# Fitting a nanobody to the helices of a Spy/CpxP chaperone

A glutamine stands out from one helix of the target, offering both a hydrogen-bond donor and an acceptor amid alanines, leucines and charged side chains. It belongs to a Spy/CpxP family protein refolding chaperone from Geothrix, and the binder facing it is a nanobody.

Target sequence: MKPLLWSTVVLALAALPLAAQPETSRGQRPGRIAQALNLSDAQRTSIRSIREKHRPDLLLKRDAARQAQVSLRAALRNAATPEAQLRALYDTASAARFGMMLARRAVRQEVQAVLTPEQREKAAELRGMARERMRERAG

Starting nanobody: QLQLVESGGGLVQAGGSLRLSCTASGSAFIMGWFRQGPGKEREFVAVIFVANGQAHYVDSVKGRFTISRDNAKNTLYLQMNSLKSEDTAVYYCAAIDASDLDKNYWGKGTRVTVSS

The predicted pose of the binder on its target:
């Protein structure tokens, strides 16, 4: 029974940094999955470079989504807002959220390309274990 | 494919005013201004949604800066009044493509220096 360290690593990688982590924070903090995957120095440098390259785009998309939601919430609180305007603001907010999702997906895809096939499989396994642990805590 | 061309940066005394312009070559979903001060990371300044004209600002510029757009000229403006030394930065125009929401475009930036 070897996975005592593995169970500890899964707890540390409970995807709290990945699933619940506010990625808008520093983004410079090494991820717990990165430590468990034993990334090389070259891989760590590449991932940092990818994140820095995409940072302006993520900032733009995050702020667009945030502001679209602010507009929609304000319109909803105003009883005089016509339904057609609410529809337009909803569509704008939905589009902005989709744009943010695409931007995050692009970063994820580039990061995945830096990993070896074995590291990718291990990361997926760790994320599956982390989700199972989150359900157990919630339960 | 959007191209963004900024202009209007320069040297101005504290308390002064400056107007930035950004001409876009295509349709945008959102346009905005971001800035990067010396030794700082790029930060949000103001944004406007093209379809409805709604604007939003970072708190530190509210009441001093006004974002607006001339639809006919496809030009974004930032009127900056009551400038402070902390407003010194390179100001970047940014846009999200109207037709392809995963496409972001950035201008090359225009430098604003506020001296005391």
């Amino acid at each position: 029974m070897k996975p005592l360290l593995w169970s500890t690593v899964v707890l540390a990688l409970a995807a709290l940094p990945l699933a619940a982590q506010p990625e808008t924070s520093r983004g410079q903090r090494p991820g717990r999955i990165a430590q468990a995957l034993n990334l090389s120095d070259a891989q760590r440098t590449s991932i940092r470079s990818i994140r820095e390259k995409h940072r302006p785009d993520l900032l733009l998309k995050r702020d667009a989504a945030r502001q679209a939601q602010v507009s929609l919430r304000a319109a909803l609180r105003n009883a005089a807002t016509p339904e057609a305007q609410l529809r337009a603001l909803y569509d704008t907010a939905s589009a902005a959220r989709f744009g943010m999702m695409l931007a995050r997906r692009a970063v994820r895809q580039e990061v995945q390309a830096v990993l070896t096939p074995e590291q990718r499989e291990k990361a997926a396994e760790l994320r599956g274990m982390a989700r199972e642990r989150m359900r157990e805590r919630a339960g | 494919q959007l191209q963004l061309v900024e202009s209007g940066g320069g040297l101005v005394q504290a308390g002064g005013s400056l107007r930035l312009s950004c001409t876009a070559s295509g349709s945008a979903f959102i346009m905005g201004w971001f800035r990067q001060g010396p030794g700082k990371e790029r930060e949000f300044v103001a944004v406007i949604f093209v379809a409805n004209g709604q604007a939003h600002y970072v708190d530190s510029v509210k009441g001093r800066f006004t974002i607006s757009r001339d639809n006919a000229k496809n030009t974004l403006y930032l009127q900056m009044n009551s400038l402070k030394s902390e407003d010194t930065a390179v100001y970047y125009c940014a846009a999200i493509d109207a037709s392809d929401l995963d496409k972001n475009y950035w201008g090359k930036g225009t430098r604003v220096t506020v001296s005391s």

All structures and binding effects here come from computation, and none is an experimental observation. Residues are numbered sequentially along each chain, without an antibody numbering scheme. Each variant is built on and compared with the template, meaning the best design so far.

## Around the target's Leu60 and Gln67

Phe49→Gly/Asn104→Ser is predicted to stabilize the complex. The binder's Phe49 rests against the target's Ala68 and Thr92, whereas glycine only grazes Gln67. Ser104 keeps the asparagine's hydrogen bond to target Asp57 but gives up the one to Lys61, along with packing against Asp57 and Leu60.

The nanobody also shifts: its Phe29, Ile30 and Leu101 gain contact with the target's Ala64, Asp63 and Ala96 respectively, while its Glu41 loses a salt bridge to Arg55. The smaller side chains may permit a better overall fit, though neither can take sole credit. Both enter the template.

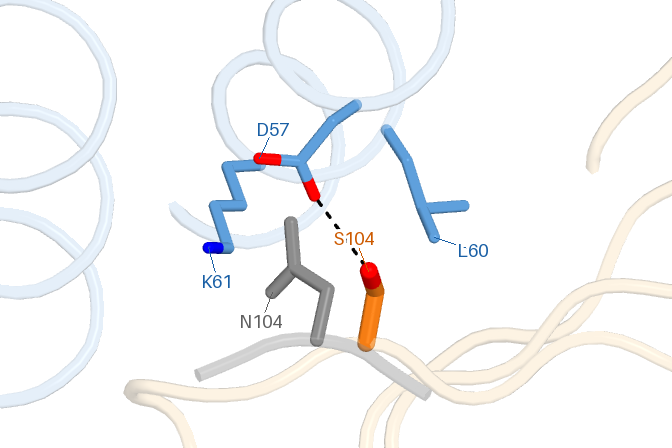
Asn104→Ser beside Asp57, Leu60 and Lys61, with the old side chain gray, the new one orange and target residues blue. Each close-up shows one of several predicted models, with close polar atoms joined by dashes; the text goes by what most predictions agree on, which may be fewer bonds.

With Gln54→His/Ile96→Phe, computed binding goes down sharply. In the template, Gln54 makes a backbone hydrogen bond with target Gln67, and Ile96 lies against target Leu60 and Lys61. The variant cannot be placed reliably, so its contacts are unknown. A rigid ring may fit poorly at 96, but the histidine could also contribute.

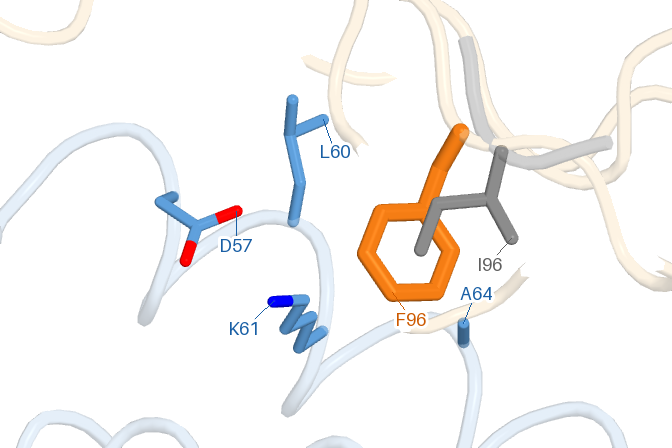
Ile96→Phe with the target's Asp57, Leu60, Lys61 and Ala64.

Ile30→Leu/Ala95→Trp is predicted to bind far worse. The binder's Ile30 nestles among target Leu60, Asp63, Ala64 and Gln67, while its Ala95 just brushes Leu60. No dependable arrangement emerges for the variant. Crowding by tryptophan is plausible, although the altered branching at 30 cannot be ruled out.

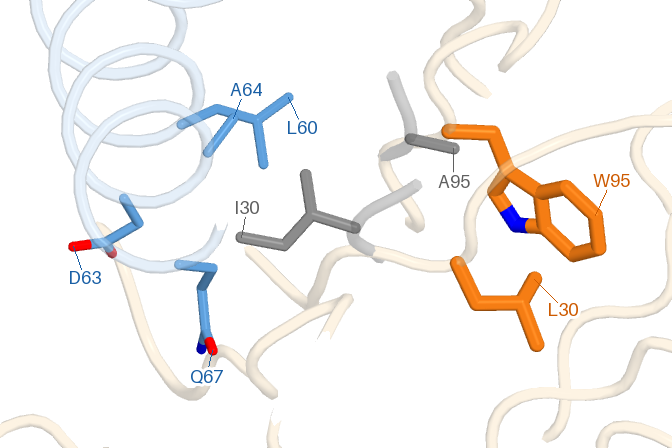
Ile30→Leu/Ala95→Trp laid onto the template's pose, near target Leu60, Asp63, Ala64 and Gln67.

Gln54→Asn increases predicted affinity and is carried forward. The side chain keeps its amide and becomes one methylene shorter. Both versions make a backbone hydrogen bond with target Gln67, so the contacts do not explain the gain.

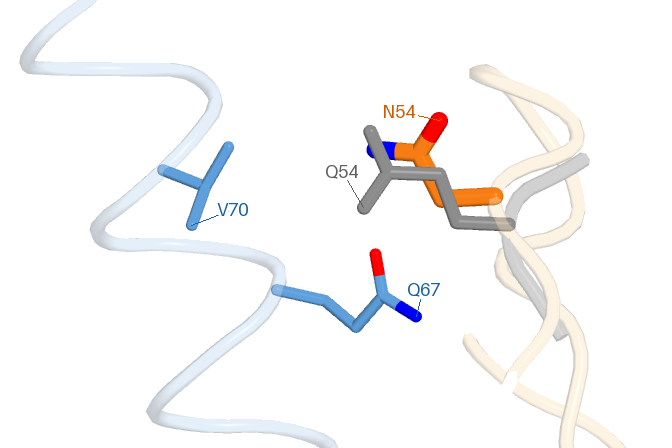
Gln54→Asn next to the target's Gln67 and Val70.

## The alanine-rich surface and its neighbors

Phe29→Met/Asn54→Leu/Ser104→Leu is expected to hurt badly. It replaces a ring spanning target Ala64, Ala68 and Thr92, changes the residue bonded to Gln67, and removes the hydroxyl beside Asp57. The resulting geometry is uncertain. A leucine side chain cannot hydrogen-bond to aspartate, which is one possible cost among several.

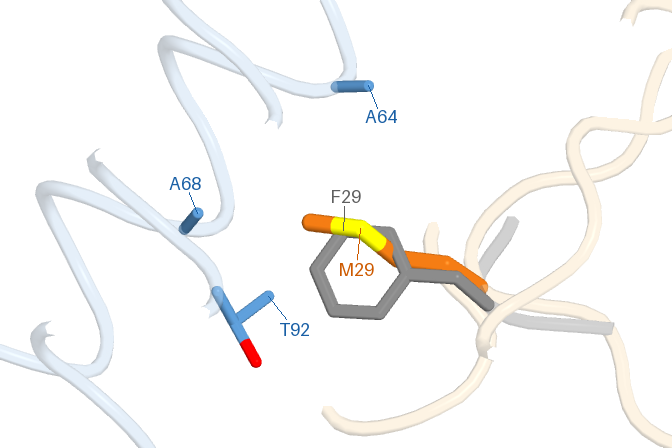
Phe29→Met with target Ala64, Ala68 and Thr92.

Ala94→Tyr is predicted to destabilize the complex severely. The binder's alanine sets its methyl group against target Leu60, and with tyrosine there the nanobody finds no convincing placement. This substitution acts alone, and the likely explanation is too little room for a large ring.

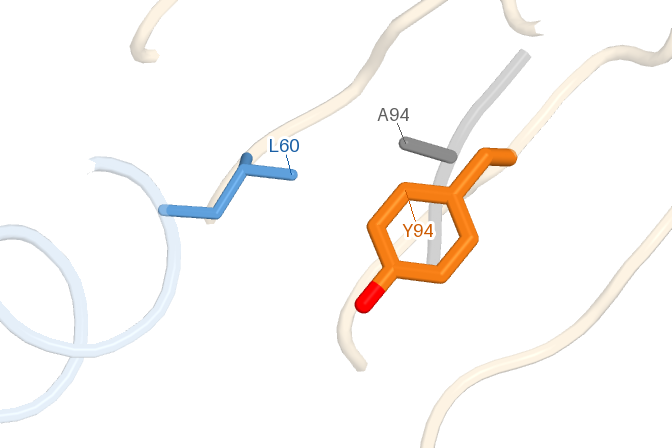
Ala94→Tyr beside the target's Leu60.

For Asn54→Gln/Leu101→Trp/Ser104→Leu, predicted affinity decreases steeply. The template's Leu101 covers target Thr92, Ala95 and Ala96, where tryptophan may be too bulky. However, the variant also undoes the favorable change beside target Gln67 and removes the serine bonded to Asp57. Without a trustworthy structure, the cause remains open.

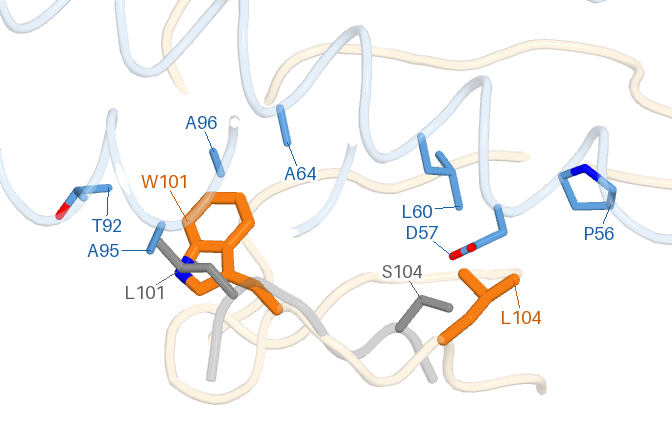
Leu101→Trp/Ser104→Leu among target residues including Asp57, Leu60, Thr92, Ala95 and Ala96.

## Along the helix from Leu60 to Ser71

Gly49→Tyr is predicted to bind worse. Where glycine hardly reaches the target, tyrosine leans on Gln67 and Ser71 and hydrogen-bonds to Ser71. The binder's Asn54 gains a hydrogen bond to Gln67 as well. These added contacts do not account for the loss, but the earlier gain on replacing Phe49 also fits the idea that an aromatic ring is costly here. Glycine stays.

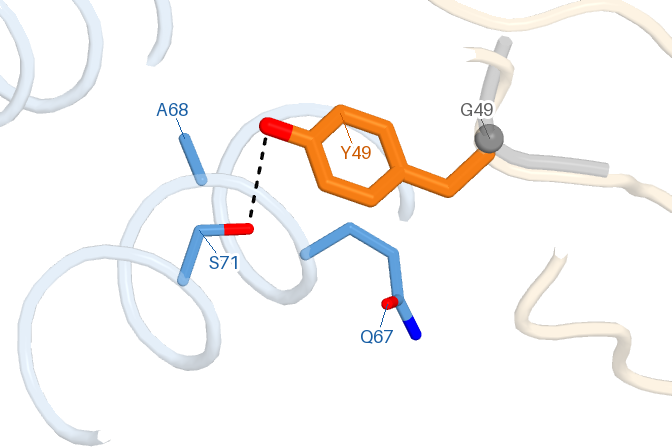
Gly49→Tyr with the target's Gln67, Ala68 and Ser71.

Ala95→Gly leaves computed binding about the same. Either binder residue makes only glancing contact with target Leu60, suggesting that the methyl group adds little to the interface. The binder's Ile30 picks up contact with Gln67 to no evident benefit, and the template keeps alanine.

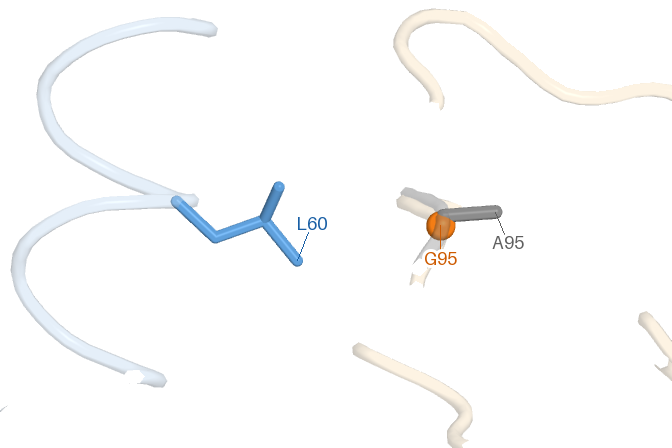
Ala95→Gly in the binder, near target Leu60.

Ile30→Thr/Asn52→Thr/Asp102→Ala is expected to help, and all three substitutions join the template. Thr30 holds on to target Ala64 but lets go of Asp63. Thr52 retains a hydrogen bond to Gln67 and loses the one to Ser71. Ala102 preserves a backbone hydrogen bond with Lys61 while leaving the target's Leu102. Elsewhere, the binder's Phe44 gains contact with Leu59.

Trimming these side chains might ease the fit or reduce the cost of stripping water from a charged group. Their individual effects cannot be separated.

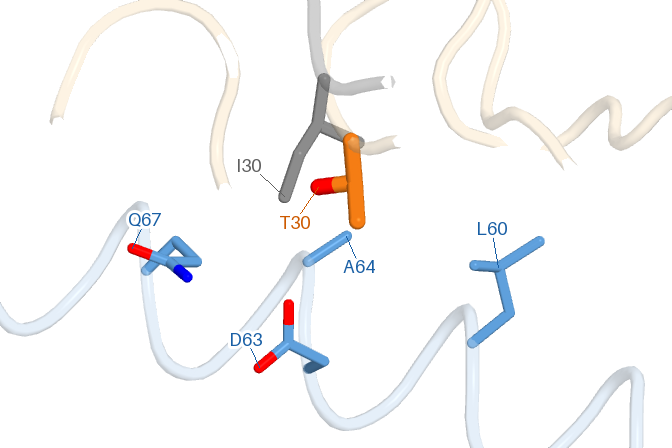
Ile30→Thr among the target's Leu60, Asp63, Ala64 and Gln67.

## Nonpolar contacts across the helices

With Phe29→Leu/Leu101→Ile, computed binding goes down. Leu29 reaches the same target residues as phenylalanine (Ala64, Ala68 and Thr92), while Ile101 keeps Ala95 and Ala96 but loses Thr92. Less complete coverage of this surface may be the reason.

Other changes fail to compensate: the binder's Thr30 hydrogen-bonds to Asp63, its Thr52 meets Val70, and its Glu41 no longer sits close to the like-charged Glu52.

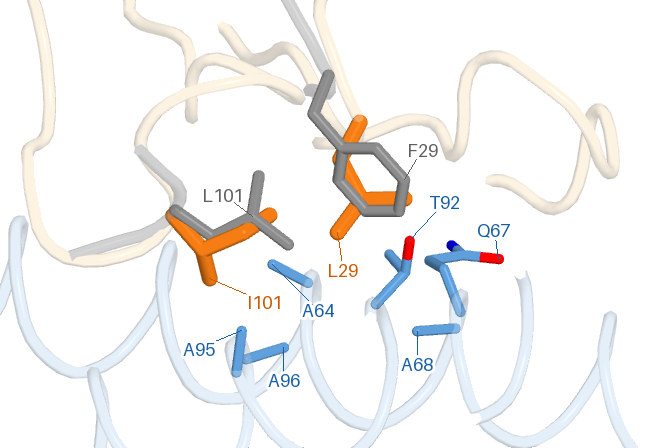
Phe29→Leu/Leu101→Ile with target Ala64, Gln67, Ala68, Thr92, Ala95 and Ala96.

Phe29→Ile/Val47→His is predicted to destabilize the complex greatly. The template's Phe29 bridges target Ala64, Ala68 and Thr92, and its Val47 sits against Asp63. No reliable binding mode is found for the variant. Isoleucine may be a poor substitute for the broad ring, or histidine may not fit the valine's space.

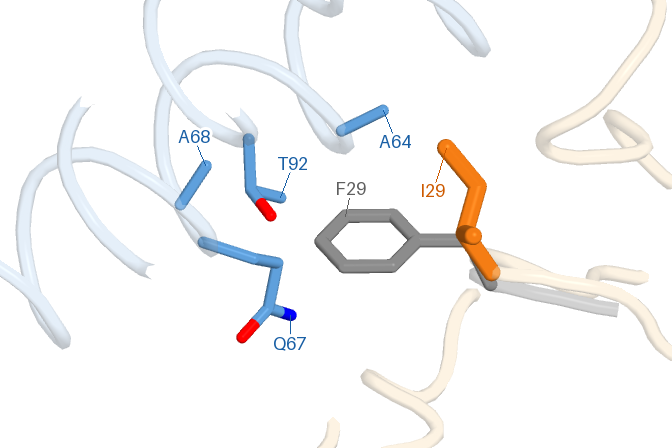
Phe29→Ile, overlaid on the template's pose, with target Ala64, Gln67, Ala68 and Thr92.

Asn54→Ser/Ile96→Trp brings a large decrease in predicted affinity. Ser54 loses the backbone hydrogen bond with target Gln67 and finds no consistent partner. Trp96 still meets Lys61 but trades Leu60 for the target's Ala64 and Ala96. The nanobody shifts, and its Leu101 loses that same Ala96. An aromatic residue at binder position 96 may disturb the fit, although both variants with one also alter position 54.

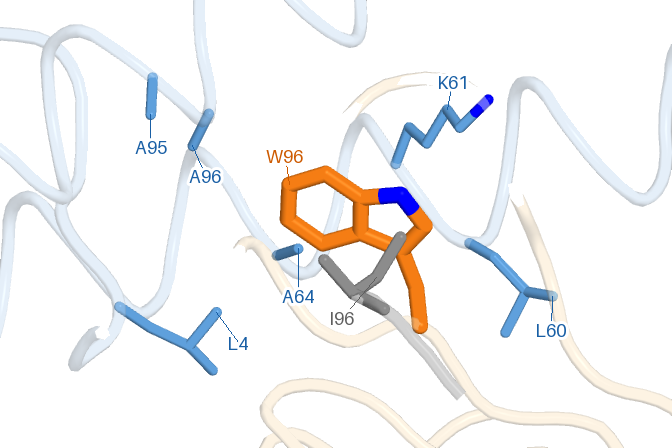
Ile96→Trp among target residues including Leu60, Lys61, Ala64, Ala95 and Ala96.

## The loop facing Gln67

Ile48→Phe/Asn54→Ile/Leu101→Val is predicted to bind about as well as the template, which is retained. Position 48 only skims target Gln67 with either side chain. Ile54 keeps the backbone hydrogen bond with Gln67 and adds contact with Val70, and Val101 covers the target's Thr92, Ala95 and Ala96 as leucine does. Preserved contacts may explain the tie, though opposing effects could also cancel.

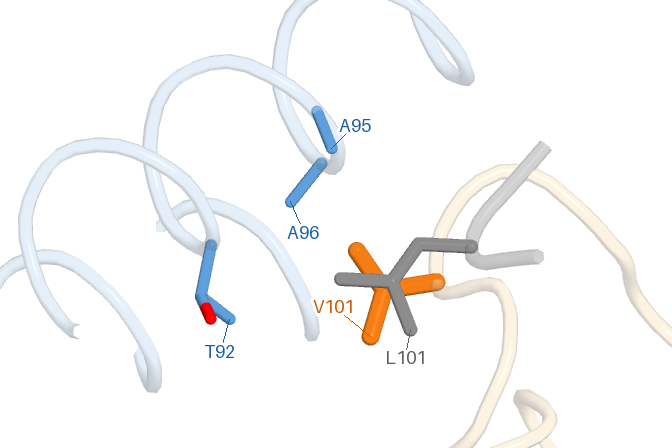
Leu101→Val with the target's Thr92, Ala95 and Ala96.

After Gly49→Asn, predicted affinity is essentially unchanged. Asparagine settles against target Gln67, which glycine scarcely reaches. The binder's His56 gains a hydrogen bond to that glutamine while Thr52 and Asn54 lose theirs. It looks like an even exchange, and the substitution is not adopted.

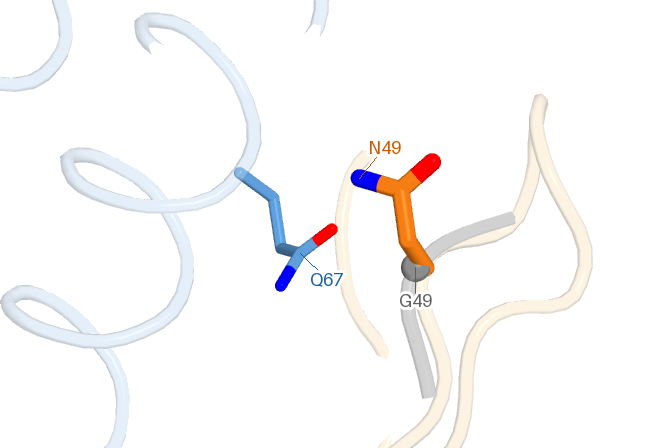
Gly49→Asn beside target Gln67.

## The interface as a whole

The best design in the series carries Ile30→Thr/Phe49→Gly/Asn52→Thr/Gln54→Asn/Asp102→Ala/Asn104→Ser. It is predicted to bind far better than the starting nanobody, and its interface is modelled with moderate confidence.

Final nanobody: QLQLVESGGGLVQAGGSLRLSCTASGSAFTMGWFRQGPGKEREFVAVIGVATGNAHYVDSVKGRFTISRDNAKNTLYLQMNSLKSEDTAVYYCAAIDASDLAKSYWGKGTRVTVSS

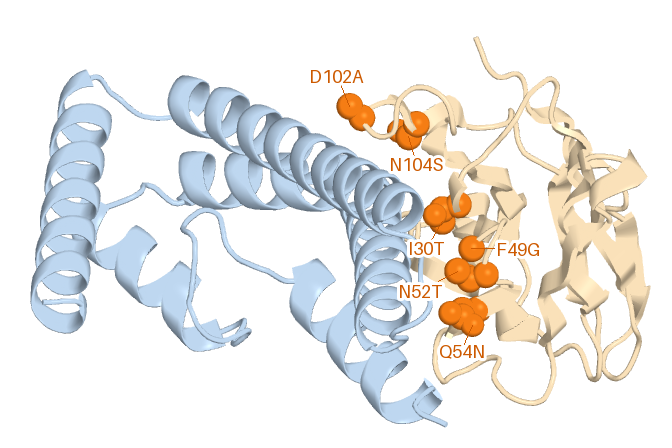
The final complex, with the target pale blue, the binder pale orange and side chains that differ from the start as orange spheres.

The predictions favor nonpolar side chains of the right size across these helices. That means phenylalanine at binder position 29 over the target's Ala64, Ala68 and Thr92, and isoleucine at 96 against Leu60 and Lys61. At 101, leucine or perhaps valine covers target Thr92, Ala95 and Ala96.

Around them, the favored design uses compact residues for hydrogen bonding: Thr52 to target Gln67, Ser104 to Asp57, and backbone bonds linking Asn54 with Gln67 and Ala102 with Lys61. Asparagine is preferred to glutamine at 54, and either glycine or asparagine suits 49.

The clearest things to avoid are tyrosines at binder positions 49 and 94. Combined substitutions also argue, less directly, against aromatic rings at 95, 96 and 101, leucine at 104, and replacing Phe29. On this surface, a larger side chain can add contacts and still lower predicted affinity.